Swapping residues in a nanobody against the GIY-YIG domain of UvrC

The target is the GIY-YIG domain of UvrABC system protein C from Haloquadratum walsbyi.

Target sequence: AEPGVYQFLEDNTVRYVGKALELRDRVRSYADPRSERIRQMVARADDIDIALTETETQALLLEANLIKRHQPRYNV

Starting nanobody, numbered sequentially along the chain: EVQLVESGGGLVKPGGSLRLSCAASGRTPRIFSMAWFRQAPGKEREFVSAIRGSGRTFYADSVKGRFTISRDNAKNSLYLQMNSLRAEDTAVYYCAAVLVPISPSDESEYDYWGQGTLVTVSS

Co-folded model of the target and the binder:
């Protein structure tokens, strides 16, 4: 298990932030997005930044801070 | 489904140059990372270079400064410009792709592979 946070980017702009307990599995799942909103996000993205954390709680806090900071277009 | 086909391999003298190409077919989103790996006879396959849709690049130390990776997202194509070739660059070169690897140099993270193109550097 590798908890952490990922940020999908479009032209260096953070468009979507998420967290996972299993980062590799979660990121790979975006090859088959579950919603049209996420499908559109993935189709426009050109990069992803990944940050591992030691705990799930750290990942949750980091995710919240990044969402607040960037106000990403595809986060609800 | 993604299919990858490499081309541009051949025989070249030390100090020479070659340009490899990899054509991707199927639906390849911009977010996909693409990479070159190579395998010399009797050796394990090794990472050469990778590039993200954003243009962010990664290189093995052994090729940095001599090889340049690039991609044309509109043509769904990946390129490797190899300059100042040495005998130790002799290998079968493979094109690979995956959504996004956590470690770009880890071949186990790549889902799609071409059949390879042979580069021979010899006098």
């Amino acid at each position: 298990a590798e908890p952490g946070v990922y940020q999908f980017l479009e032209d260096n702009t953070v468009r979507y932030v998420g967290k996972a307990l299993e980062l590799r599995d979660r990121v790979r799942s975006y090859a088959d997005p579950r919603s049209e909103r996420i499908r559109q996000m993935v189709a426009r993205a050109d990069d992803i930044d990944i940050a591992l954390t030691e705990t799930e709680t750290q990942a949750l806090l980091l995710e919240a801070n990044l969402i607040k900071r960037h106000q990403p277009r595809y986060n609800v | 489904e993604v299919q990858l086909v490499e081309s541009g391999g051949g025989l070249v003298k030390p100090g020479g140059s070659l340009r490899l190409s990899c054509a991707a077919s199927g639906r390849t989103p911009r977010i996909f990372s693409m990479a070159w790996f190579r395998q010399a006879p009797g050796k394990e396959r090794e990472f050469v270079s990778a590039i993200r849709g954003s243009g962010r690049t990664f290189y093995a130390d052994s090729v940095k400064g001599r090889f340049t990776i690039s991609r044309d997202n509109a043509k769904n194509s990946l390129y490797l410009q190899m300059n100042s070739l040495r005998a130790e660059d002799t290998a079968v070169y493979y094109c690979a792709a995956v959504l996004v690897p956590i470690s770009p140099s880890d071949e186990s993270e790549y889902d799609y592979w071409g059949q390879g193109t042979l580069v021979t550097v010899s006098s």

All structures and outcomes here are computed rather than measured, so real binding may differ.

The first variant combines I31W in CDR1 with R52V and R56H in CDR2, and it is far inferior by the score to the starting design, our initial baseline. In that design, the binder's Ile31 rests against the target's Ala45, Asp46 and Asp47. The binder's Arg52 and Arg56 both form salt bridges to the target's Asp47, and Arg56 also reaches its Asp49. Removing two positive charges from this acidic strand is a plausible cause, as is the bulk of tryptophan, but the variant cannot be placed reliably and the swaps cannot be judged separately.

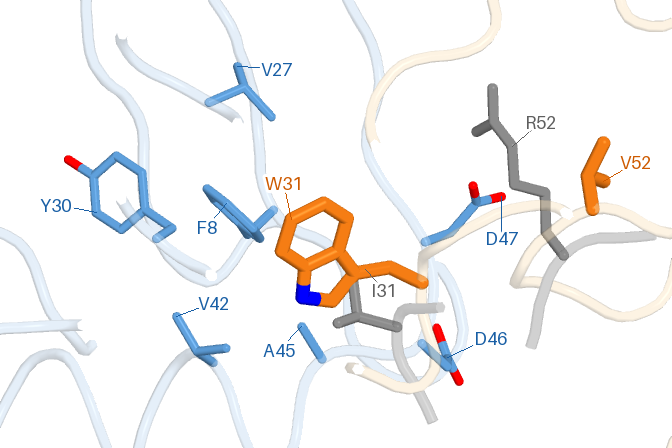
I31W and R52V with target residues including Phe8, Ala45, Asp46 and Asp47, showing old side chains in gray, new ones in orange and the target's residues in blue. Throughout, dashed lines are the polar contacts of just the one model drawn; only those that persist from model to model count as bonds in the text.

With I102Q in CDR3, the modelled interface deteriorates. The binder's Ile102 lies against the target's Arg24 and Ile50, whereas glutamine only grazes the target's Glu2 and Ile50. Elsewhere, CDR1 gains some packing and CDR2 loses some contact with the acidic strand. A polar amide seems a poor substitute for a hydrocarbon at this spot, and the starting design remains the baseline.

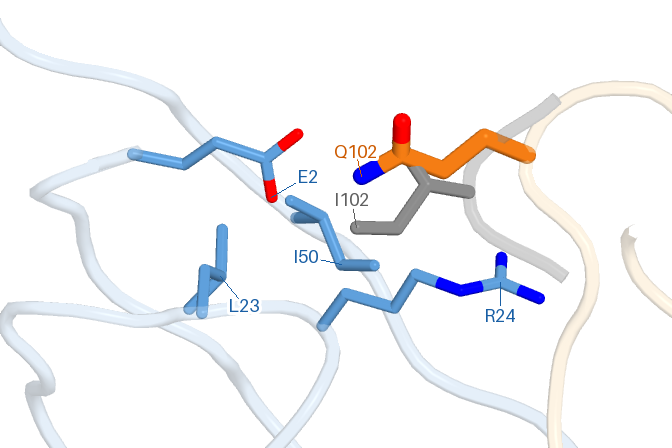
I102Q beside the target's Glu2, Leu23, Arg24 and Ile50.

The CDR3 pair P101G and D111L is computed to be favorable. The binder's Pro101 has no lasting contact with the target, while the new glycine brushes the target's Ile48, which the binder's Ile102 now also meets. Leucine at binder position 111 gives up the aspartate's salt bridge to the target's Arg28 and finds no new partner. Perhaps a more flexible backbone lets the loop settle well enough to outweigh that loss, although neither swap is tested alone. Both enter the baseline.

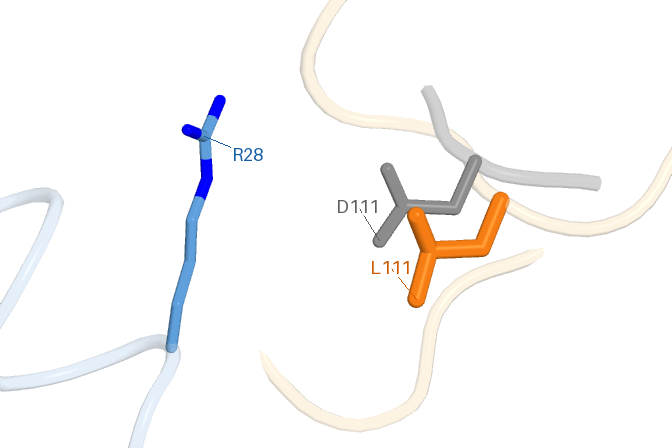
D111L next to the target's Arg28.

Next come R52H in CDR2 and D106R in CDR3, and the modelled interface deteriorates sharply. In the baseline, the binder's Arg52 pairs with the target's Asp47 and hydrogen-bonds to the backbone of its Ile48, while the binder's Asp106 pairs with the target's Arg24. The variant has no dependable binding geometry to inspect. Histidine is shorter than arginine and mostly neutral, and an arginine at 106 would face a like charge, so either swap could be responsible. Neither is kept.

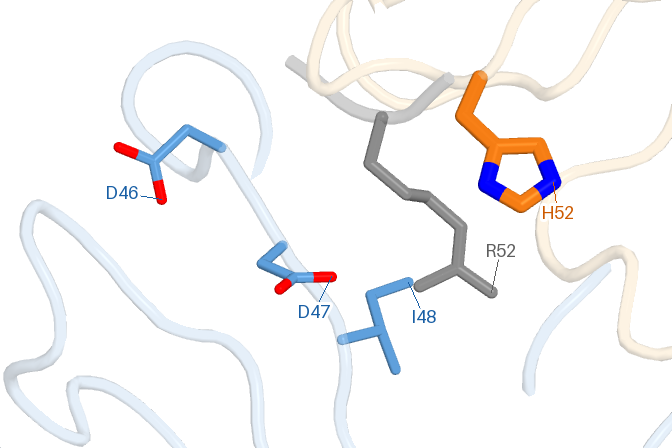
R52H with the target's Asp46, Asp47 and Ile48.

A variant carrying E107P, E109D and L111D, all in CDR3, is superior by the score. Returning aspartate to binder position 111 restores the salt bridge to the target's Arg28. The binder's shorter Asp109 loses the glutamate's packing against the target's Arg24, but keeps that salt bridge and makes a backbone hydrogen bond to Arg28. Position 107 has no consistent target contact with either side chain, so any effect of proline is probably on loop shape. Pairing acids with both arginines of this target helix makes chemical sense, though no single swap can claim the gain. All three are carried forward.

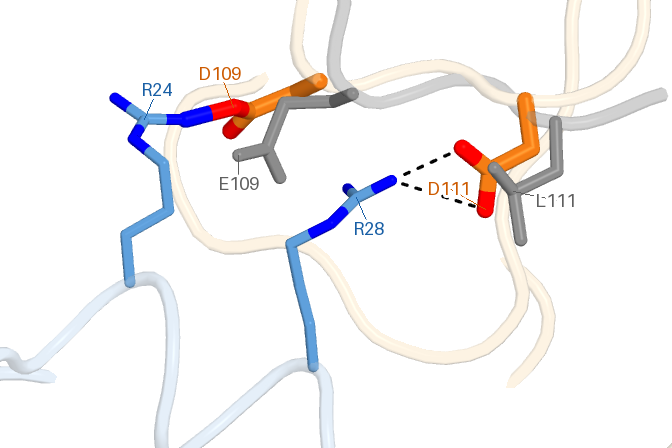
E109D and L111D alongside the target's Arg24 and Arg28.

S105R, also in CDR3, leaves the modelled interface essentially unchanged in quality. Neither serine nor arginine engages the target steadily from here. The shifts elsewhere appear to cancel: for example, the binder's Ser108 gains hydrogen bonding to the target's Arg24, while the binder's Asp106 loses its salt bridge to the same residue. The baseline keeps Ser105.

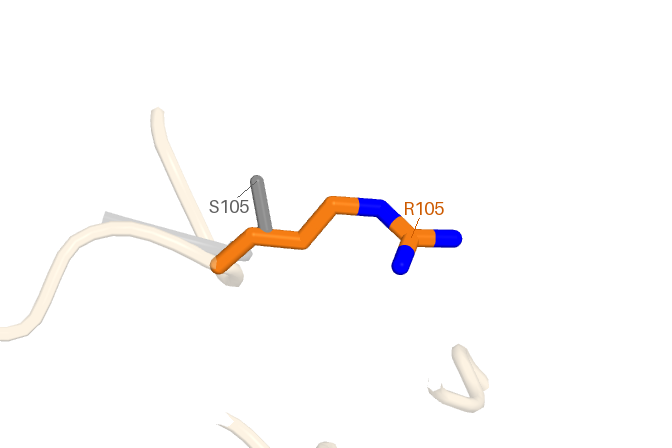
S105R, with no target residue near enough to be drawn.

Combining R30K in CDR1 with S103D in CDR3 is computed to be about neutral. The binder's Arg30 forms salt bridges with the target's Asp11 and Asp46 and a hydrogen bond to the backbone of its Arg44, whereas lysine retains only the packing against Asp46. The binder's Ser103 hydrogen-bonds to the target's Arg24, and aspartate fails to hold that contact despite its complementary charge. The contacts do not explain why these losses cost so little. The baseline stays as it is.

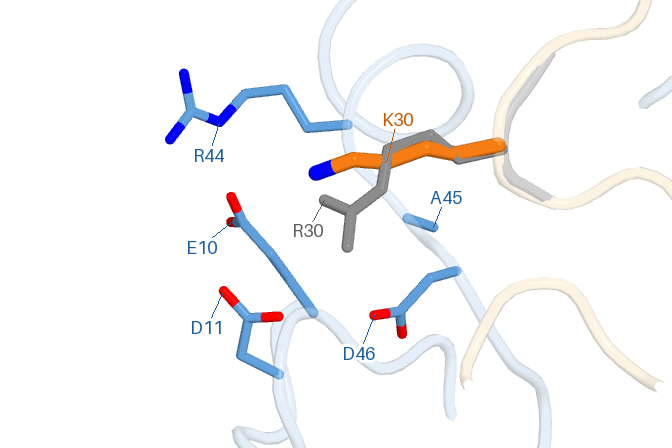
R30K near the target's Glu10, Asp11, Arg44 and Asp46.

The single CDR3 swap I102F improves the modelled interface. Phenylalanine sits against the same target residues that isoleucine does in the current baseline: Leu23, Arg24 and Val27 on the helix, and Ile50 on the strand. Nearby, the binder's Val100 gains contact with the target's Tyr30. The larger ring probably covers this mostly nonpolar patch more fully, which also fits the poorer result with glutamine. Phe102 joins the baseline.

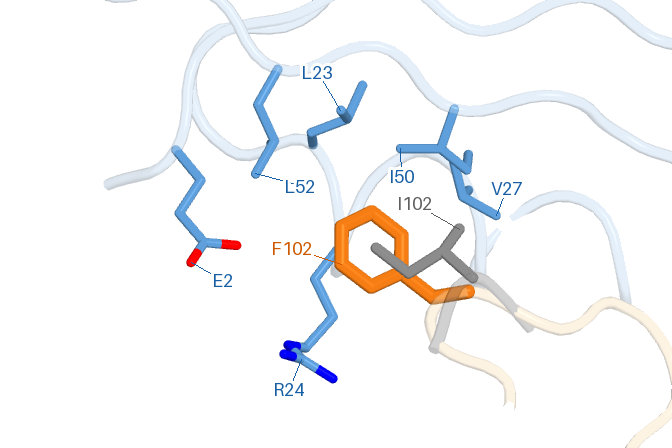
I102F among target residues including Leu23, Arg24, Val27 and Ile50.

S54H in CDR2, together with V100K and D106E in CDR3, is computed to be strongly unfavorable. In the baseline, the binder's small Ser54 fits against the target's Asp46 and Asp47 and hydrogen-bonds with both. The binder's Val100 nestles among the target's Phe8, Val27 and Tyr30, and its Asp106 pairs with the target's Arg24. The variant's placement is too uncertain to show new contacts. A charged lysine in valine's nonpolar site is a natural suspect, but histidine could also crowd the strand, and glutamate could shift the salt bridge. The swaps are discarded.

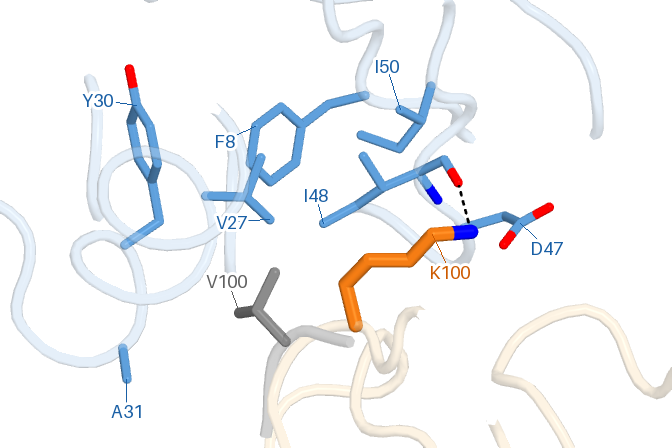
V100K with target residues including Phe8, Val27, Tyr30 and Ile48.

By the score, a variant with R52E in CDR2 and F102D and Y110D in CDR3 is far inferior. It reverses the charge that pairs with the target's Asp47 and puts a carboxylate where the binder's Phe102 covers nonpolar surface. It also replaces the binder's Tyr110, which only skims the target's Arg28. No trustworthy arrangement of the complex emerges. The first two swaps look the most disruptive chemically, though that is an inference, and the baseline is retained.

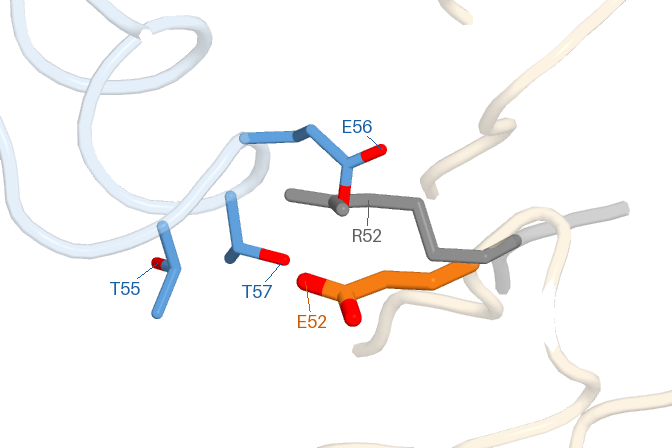
R52E, with the old binder laid onto the new pose and the target's Thr55, Glu56 and Thr57 drawn.

I31G in CDR1 comes out about level with the baseline by the score. Removing the side chain ends its packing against the target's Phe8, Ala45, Asp46 and Asp47, yet the backbone hydrogen bond to Ala45 survives. Other contacts reshuffle, with the binder's Arg30 gaining a salt bridge to the target's Glu10 and CDR3 both gaining and losing contacts along the helix. The backbone may matter more than the side chain here, or the rearrangement may compensate. Ile31 stays.

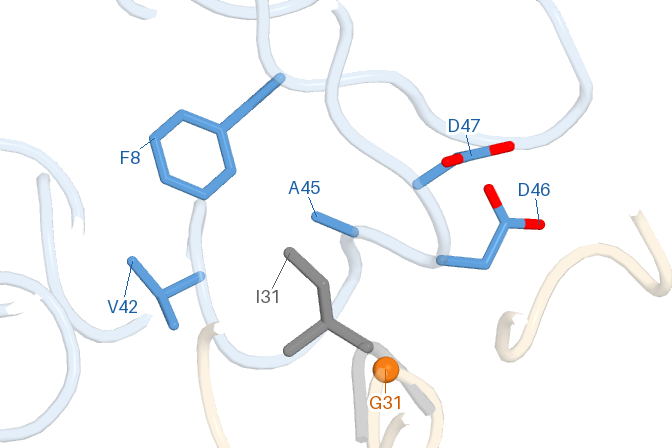
I31G beside the target's Phe8, Val42, Ala45, Asp46 and Asp47.

With F102I and S108D in CDR3, the modelled interface deteriorates. Isoleucine still meets the target's Arg24, Val27 and Ile50 but misses its Leu23, and the binder's Val100 loses touch with the target's Tyr30. The binder's Ser108 makes light contact with the target's Arg24 and Arg28, while aspartate holds on to neither. The result agrees with a preference for phenylalanine at 102, although S108D may contribute. Neither swap is adopted.

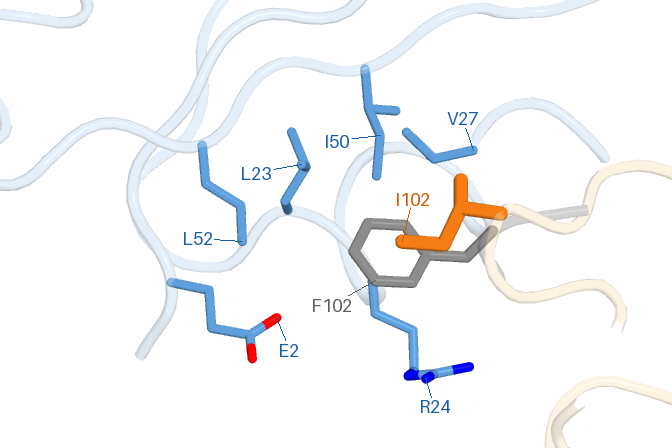
F102I with target residues including Leu23, Arg24, Val27 and Ile50.

The CDR3 combination F102I, S105D and D109E is computed to be unfavorable. This time isoleucine reaches the same target residues as phenylalanine. The binder's Asp105 finds no steady partner, and its Glu109 keeps the links to the target's Arg24 and Arg28 while adding packing against Arg24. Farther away, the binder's Arg30, Ile31 and Arg56 all lose some contact. The local contacts do little to explain the decline, though it again fits a smaller side chain at 102 filling its site less well. The baseline holds.

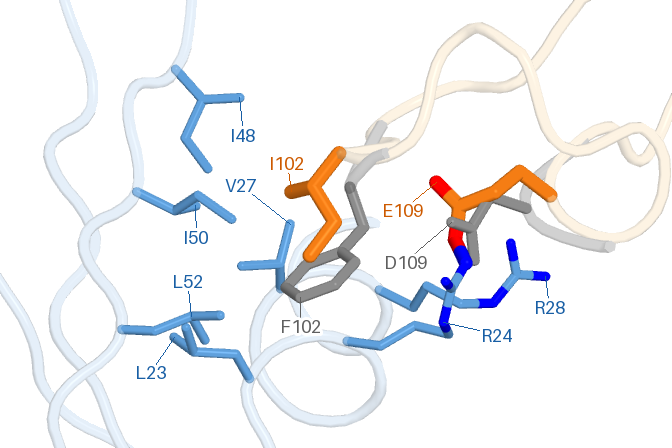
F102I and D109E with target residues including Leu23, Arg24, Val27, Arg28 and Ile50.

Pairing R30S in CDR1 with R52K in CDR2 gives a variant that is inferior by the score. Serine still touches the target's Asp46 but lacks arginine's salt bridges and its hydrogen bond to the backbone of the target's Arg44. Lysine preserves the salt bridge to the target's Asp47 and drops the hydrogen bond to the backbone of its Ile48. The binder's Gly53 also loses its backbone bond to the target's Asp46. Arginine's ability to serve a carboxylate and a backbone carbonyl at once may matter at either position, and both arginines are kept.

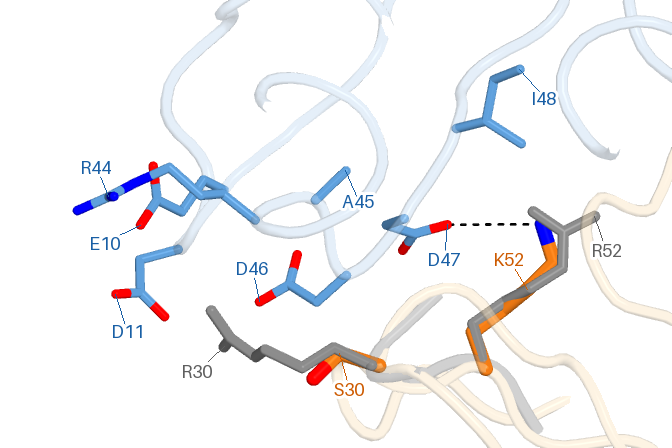
R30S and R52K with target residues including Asp11, Arg44, Asp46, Asp47 and Ile48.

The best design overall is the baseline established by I102F, which is far superior to the start by the score and has a confidently predicted interface. It carries P101G, I102F, E107P and E109D, all in CDR3, with position 111 back at its original aspartate.

Final sequence: EVQLVESGGGLVKPGGSLRLSCAASGRTPRIFSMAWFRQAPGKEREFVSAIRGSGRTFYADSVKGRFTISRDNAKNSLYLQMNSLRAEDTAVYYCAAVLVGFSPSDPSDYDYWGQGTLVTVSS

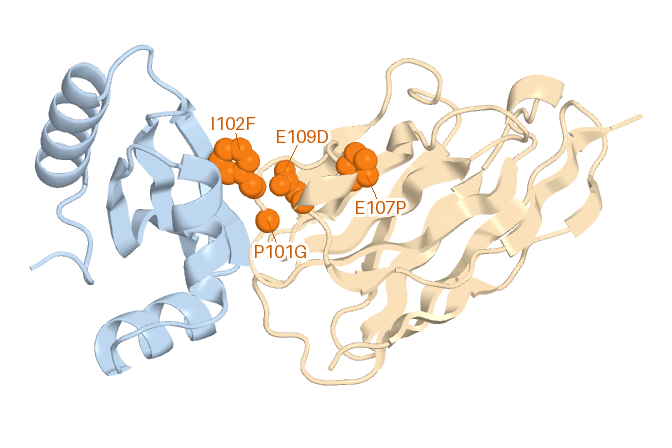
The whole final complex, with the target in pale blue, the binder in pale orange and the side chains that differ from the start as orange spheres.

The predictions favor a binder that matches two oppositely charged regions of this target and covers the nonpolar surface between them. Along the target's acidic strand, Asp46, Asp47 and Asp49 are met by arginines at binder positions 30, 52 and 56, while the binder's small Gly53 and Ser54 make backbone hydrogen bonds. Every variant that replaces Arg52 fares worse, though always in company with other swaps. On the target's helix, Arg24 and Arg28 are met by aspartates at binder positions 106, 109 and 111, although the design can advance without the bridge from 111.

Between these regions, the predictions favor hydrophobic side chains: valine at binder position 100 and, on the clearest evidence, phenylalanine at 102, where isoleucine ranks lower and glutamine ranks below isoleucine. Binder positions 31 and 105 tolerate the single swaps tried, and extra acids at 103, 105 or 108 find no steady partner. What the predictions suggest avoiding is a polar or charged side chain on the nonpolar patch, or a charge reversal at an existing salt bridge.